The target is the cyanophage baseplate Pam3 plug gp18 domain-containing protein from Alcaligenaceae.

Target sequence: MIEITLKAGSANAHQRFTQRLGDNLLEFRVNYLAYQEVPLWVLDIYRDGAPVALGLGLNSGAVMTEGYNLPDDIGRLIFVGAEATLDNLGKDNHLVWLPA

Starting minibinder: SSKKEELKELIKELIKDLEEEDDLDKIKRIFGIYYLIIMAEDKEGKISKQFKEIYEKYKDKPEKVKKILKELRELVENN

A model of the two together, with the target as the first chain:
Amino acid sequence: MIEITLKAGSANAHQRFTQRLGDNLLEFRVNYLAYQEVPLWVLDIYRDGAPVALGLGLNSGAVMTEGYNLPDDIGRLIFVGAEATLDNLGKDNHLVWLPA
Amino acid sequence: SSKKEELKELIKELIKDLEEEDDLDKIKRIFGIYYLIIMAEDKEGKISKQFKEIYEKYKDKPEKVKKILKELRELVENN
Repeated sequence: MIEITLKAGSANAHQRFTQRLGDNLLEFRVNYLAYQEVPLWVLDIYRDGAPVALGLGLNSGAVMTEGYNLPDDIGRLIFVGAEATLDNLGKDNHLVWLPA
Repeated sequence: SSKKEELKELIKELIKDLEEEDDLDKIKRIFGIYYLIIMAEDKEGKISKQFKEIYEKYKDKPEKVKKILKELRELVENN
């Protein structure tokens, strides 16, 4: 298991980083969309500059790899814990990778 | 692939991660994260309720990881 570090707060409302998951080096872009009717955190994933998955909502209990066009050998990305707010991301909740 | 088999696979992955970890704070954190995953997957299932009983017993006792592992292995074997 790898826990992927996320940063909360308005200063981190647009964050990006790379993370190795198995044999894949991925770019994660995490953005807080404040302008929506229900504000939320959204994850976009890139590999080698190309989109792998876009617009993944960070909702508690969500399996990011289910129903999205992610590589089958990547394993599973799961978001768990408290419902994400601007200020609690990565504090009361966890983005987790489980290998294939 | 039933919910039962998915939960058993999650518990097997927990066993593997706990076997590889020596840091008590990390053992506690890993155990807590897997509890959240398993409850999100199926909190009403028989396996999930049995897992919850083990978690509540040991969630604050990471130094008892050998006992935790024994009970988790028995849970998997008995289901």

All structures and binding outcomes here are computed predictions, not measurements.

## Step 1: Positions 29, 33, 34

What does R29Y/I33K/Y34E do to the starting design, the first reference?

It ranks far lower, with no reliable pose. In the reference, helix 2 pairs R29 with target E3, while I33 and Y34 together cover target M1, V96 and L98. Charges probably suit that nonpolar patch poorly.

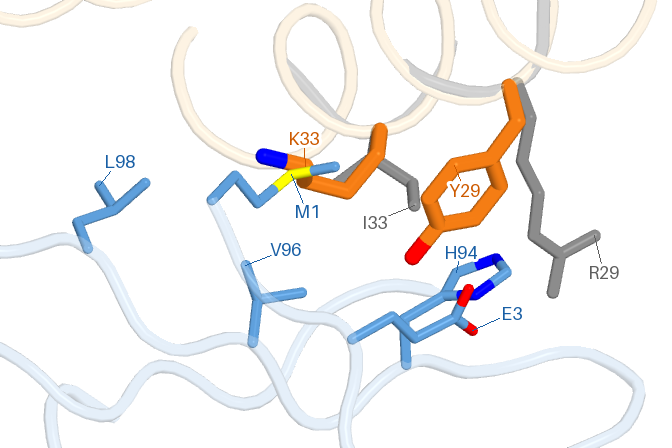
I33K/R29Y, overlaid on the reference pose near target M1, E3 and V96, with old side chains gray, new ones orange and target residues blue. The close-ups each come from a single predicted structure, whose polar contacts are dashed; a bond that most other predictions lack is treated as absent in the text.

## Step 2: Positions 10, 29

How does L10F/R29L fare?

It ranks lower. On helix 1, F10 rests against target R76, I78 and L98, where L10 made little contact. However, L29 cannot keep the salt bridge to target E3, and binder Y34 leaves L98. These losses may outweigh the gain.

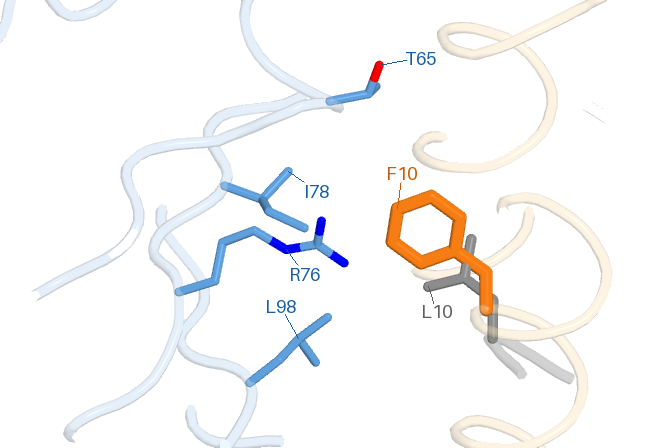
L10F beside target R76, I78 and L98.

## Step 3: Positions 29, 34

What about the conservative pair R29K/Y34W?

It is predicted to be deleterious. K29 still pairs with target E3, and W34 still meets target M1 and L98. Only binder I33's contact with target V96 disappears, so the contacts explain little.

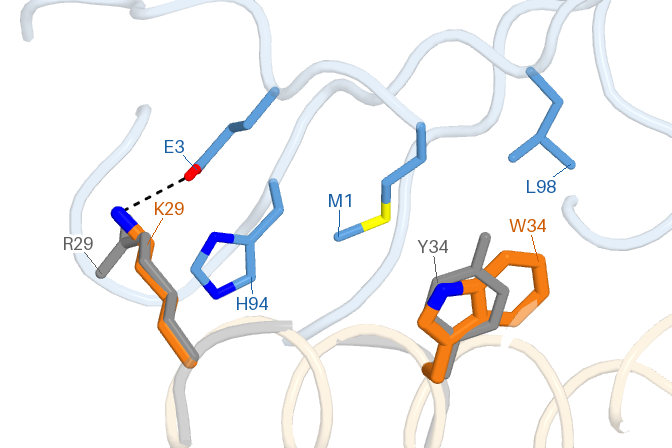
R29K/Y34W beside target M1, E3 and L98.

## Step 4: Positions 10, 18

What happens when L10Y/L18F adds aromatic rings to helix 1?

The design ranks higher and becomes the reference. Where L10 only grazed the target, Y10 lies against target R76, I78 and L98 and hydrogen-bonds to R76. A ring with a polar tip plausibly suits this mixed surface. F18 makes no lasting target contact, though an indirect contribution remains possible.

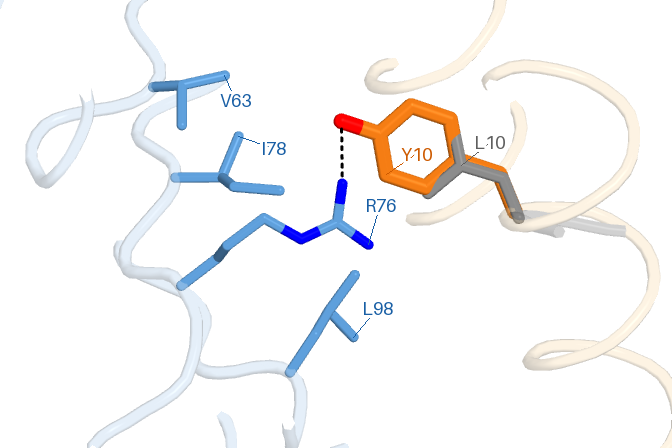
L10Y beside target R76, I78 and L98.

## Step 5: Positions 13, 17, 29

Where does removing charges with E13Q/D17T/R29M lead?

This variant ranks far lower and cannot be placed with confidence. In the reference, D17 hydrogen-bonds to the backbone of target M1, and R29 pairs with target E3. Disturbing both may loosen the hold on the target's N-terminus.

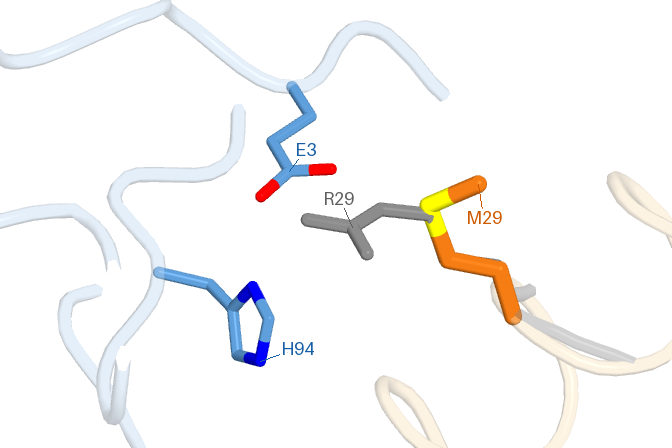
R29M, overlaid on the reference pose near target E3 and H94.

## Step 6: Positions 33, 37

How does trimming helix 2 with I33V/I37V compare?

It ranks lower. V33 keeps target H94 but loses M1 and V96, while V37 moves from target I78 and V80 to M1 and V96. The pose shifts, forming new hydrogen bonds but breaking binder D17's. Valines may be too small to hold the original fit.

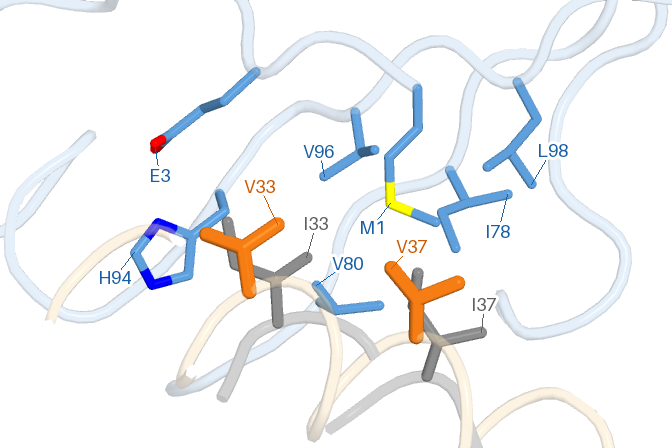
I33V/I37V beside target M1, I78, V80, H94 and V96.

## Step 7: Positions 13, 34

What is the effect of E13D/Y34R?

The pair is predicted to be strongly deleterious. R34 retains target M1 but not L98, and D13 loses a faint touch on target P99. Binder Y10 also leaves target I78 and L98, and D17 loses its hydrogen bond. Arginine seems a poor substitute for a ring here.

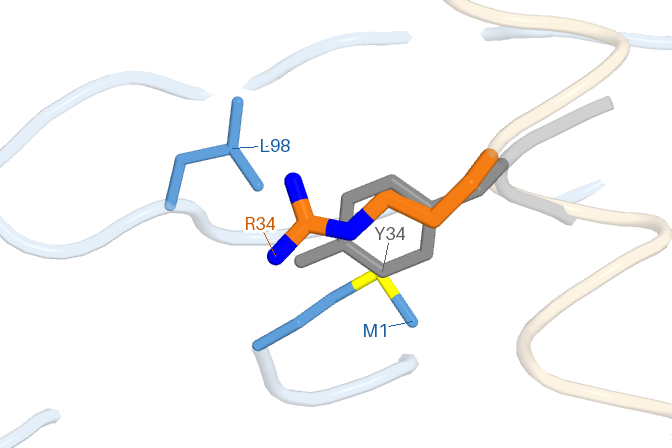
Y34R beside target M1 and L98.

## Step 8: Positions 29, 34

How does R29D/Y34W turn out?

It ranks far lower. W34 keeps tyrosine's partners, but the salt bridge at 29 vanishes, and binder Y10 loses target I78 and L98. The acidic D29 may be repelled by target E3.

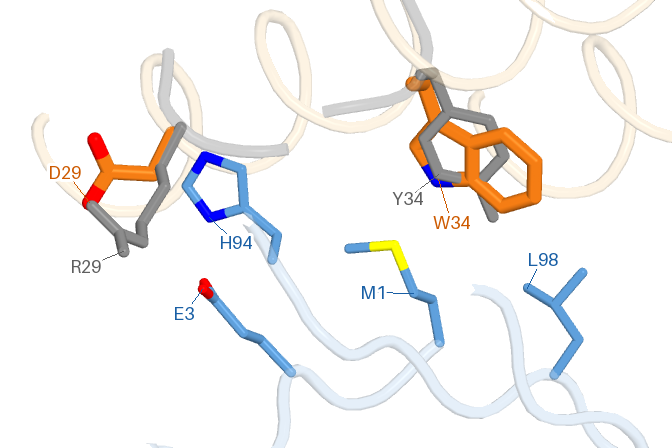
R29D/Y34W beside target M1, E3 and L98.

## Step 9: Positions 30, 36

What comes of swapping isomers with I30L/L36I?

The swap ranks far lower. I36 still meets target V80, but L30 only brushes target M1, which I30 pressed against. Binder Y10 and D17 lose packing too. Side-chain branching apparently matters even at constant size, though neither change is tested alone.

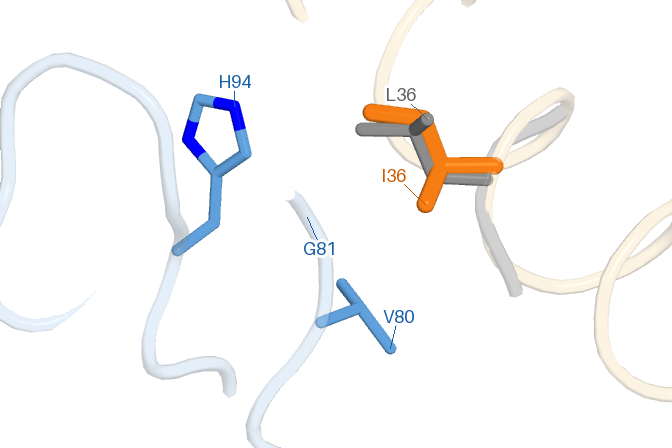
L36I beside target V80, G81 and H94.

## Step 10: Positions 9, 13

What if E9S/E13Q neutralizes two acids on helix 1?

This is predicted to be beneficial, and both changes join the reference. S9 hydrogen-bonds to target R76, whereas E9 had no stable partner. Q13 settles against target P99, which E13 scarcely reached. Neutral polar groups may fit these sites more easily.

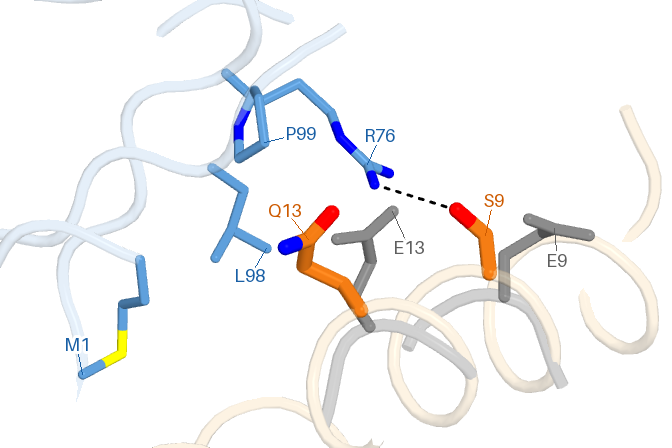
E9S/E13Q beside target R76 and P99.

## Step 11: Positions 6, 40

Where does E6Q/A40I land?

It ranks lower than the new reference. On helix 2, the larger I40 gains packing against target G61 and V80. Yet Q6 gives up E6's salt bridge to target R76, and binder S9 loses its bond there, which may cancel any benefit.

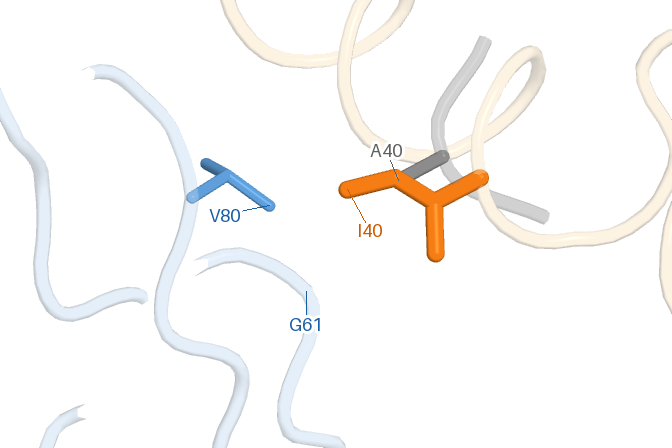
A40I beside target G61 and V80.

## Step 12: Positions 10, 37

How does the design respond to Y10D/I37F?

It ranks far lower. D10 forms a salt bridge with target R76, but the tyrosine's packing is gone, and binder E6 and S9 both lose R76. F37 trades target V80 for L98, which binder Y34 loses. The new charge pair seemingly cannot repay these losses.

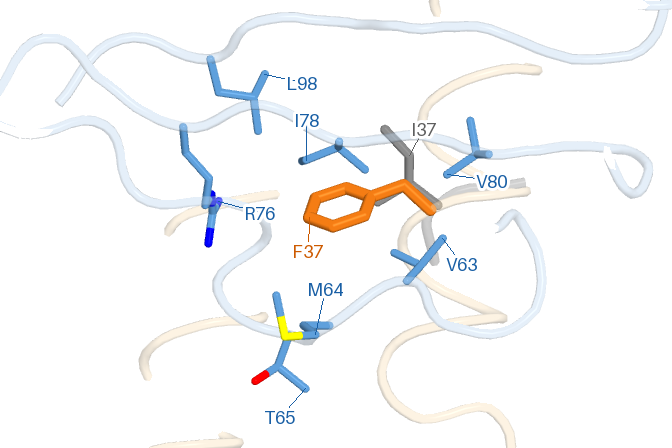
I37F beside target I78, V80 and L98.

## Step 13: Positions 9, 17, 36

What does S9D/D17E/L36R bring?

The combination is predicted to be strongly deleterious. R36 keeps target V80 and adds hydrogen bonds to target H94 and the D92 backbone, while E17 preserves D17's contacts. Binder positions 6 and 9 lose target R76, although Y10 gains a bond to it. The contacts do not readily explain so large a drop.

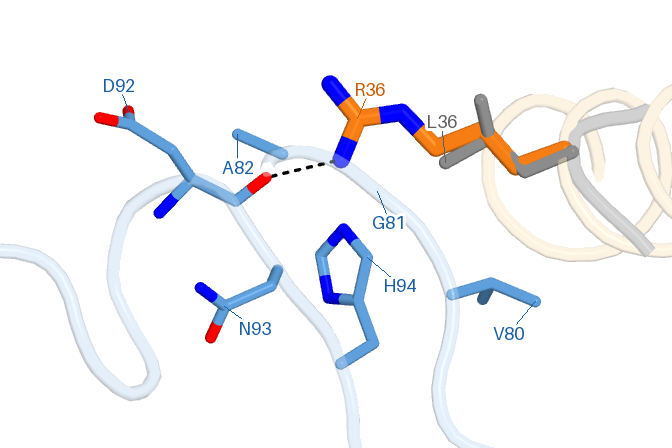
L36R beside target V80, D92 and H94.

## Step 14: Positions 6, 37

And E6S/I37L?

That pair ranks lower. L37 keeps target I78 and V80 and adds V96, but the short, neutral S6 loses the salt bridge to target R76. Either that loss or leucine's different shape could be responsible.

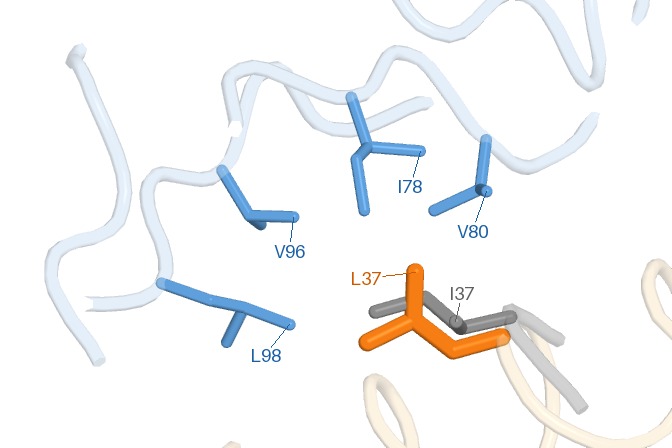
I37L beside target I78, V80 and V96.

## Step 15: Positions 33, 34, 37

What follows from making helix 2 more polar with I33T/Y34E/I37V?

The result ranks far lower. T33 loses target V96, E34 loses target L98, and both V37 and Y10 lose target I78. New polar contacts, including a salt bridge from binder E41 to target R76, appear unable to replace the original hydrophobic fit.

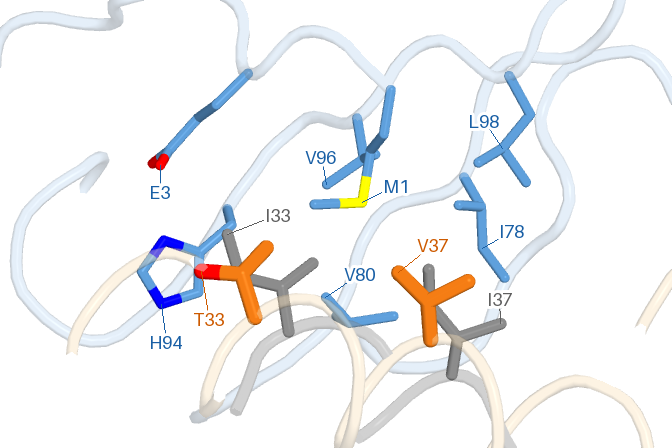
I33T/I37V beside target I78, V80, H94 and V96.

## Step 16: Positions 13, 29, 33

How does Q13Y/R29S/I33Y compare?

It is predicted to be strongly deleterious, and no dependable pose emerges. Serine cannot reproduce R29's salt bridge to target E3, and tyrosine may crowd the space I33 fills between target M1, H94 and V96. The role of Y13 is unclear.

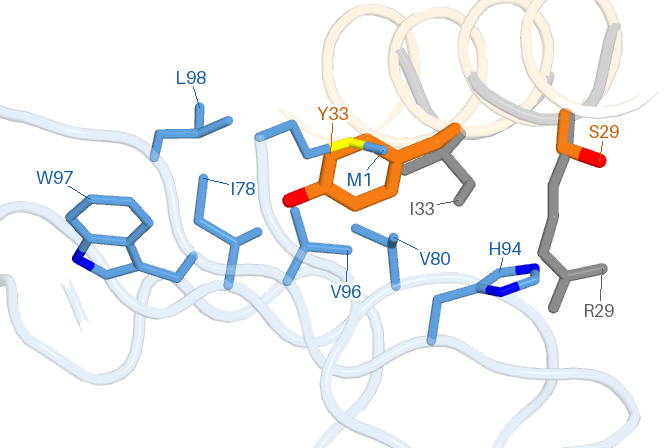
R29S/I33Y, overlaid on the reference pose near target M1, H94 and V96.

## Step 17: Positions 29, 41, 70

What does R29H/E41A/K70A do?

It ranks higher and becomes the reference. H29 hydrogen-bonds to target E3 in place of the salt bridge, suggesting that a polar link can suffice. Positions 41 (helix 2) and 70 (helix 4) have no persistent target contact before or after, and binder E6 loses its salt bridge to target R76. The contacts leave the gain unexplained.

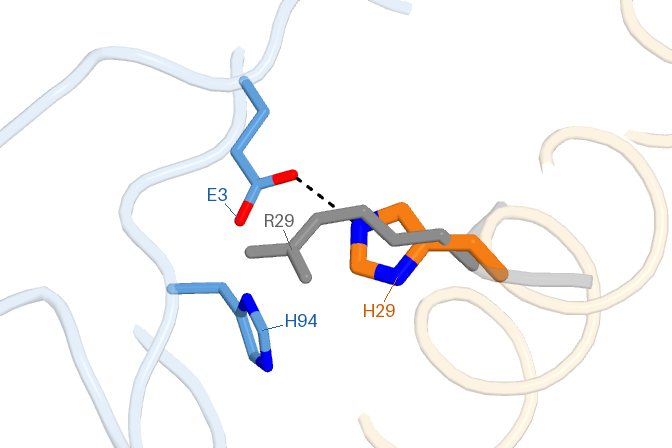
R29H beside target E3 and H94.

## What the target wants

The best design comes from step 17. It carries E9S/L10Y/E13Q/L18F/R29H/E41A/K70A and ranks far higher than the start, with a confidently predicted interface.

Final sequence: SSKKEELKSYIKQLIKDFEEEDDLDKIKHIFGIYYLIIMAADKEGKISKQFKEIYEKYKDKPEKVKKILAELRELVENN

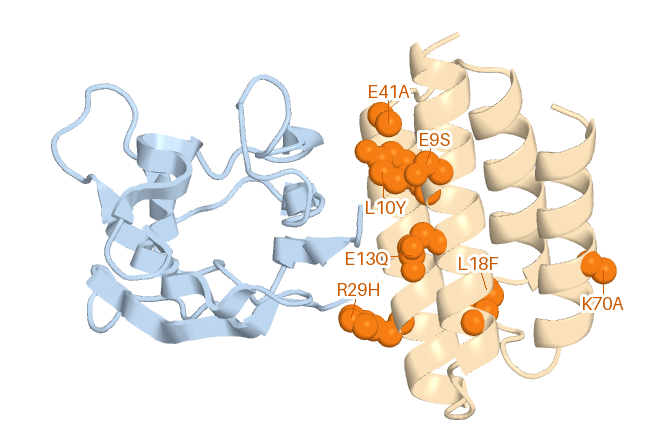
The final complex, with the target pale blue, the binder pale orange and side chains that differ from the start as orange spheres.

The predictions favor a closely fitted hydrophobic face on helix 2: I30 on target M1, I33 on M1, H94 and V96, Y34 on M1 and L98, L36 on V80, and I37 on I78 and V80. Tyrosine at binder position 10 extends that face over target R76, I78 and L98.

Around it, they favor polar side chains: S9 bonding to target R76, Q13 against target P99, D17 bonding to the target M1 backbone, and a hydrogen-bond donor such as H29 for target E3.

They disfavor designs with charges at 10, 33, 34 or 36, reshaped hydrophobic residues on helix 2, or a residue at 29 that abandons target E3. Since every step combines changes, these preferences for individual positions remain inferences.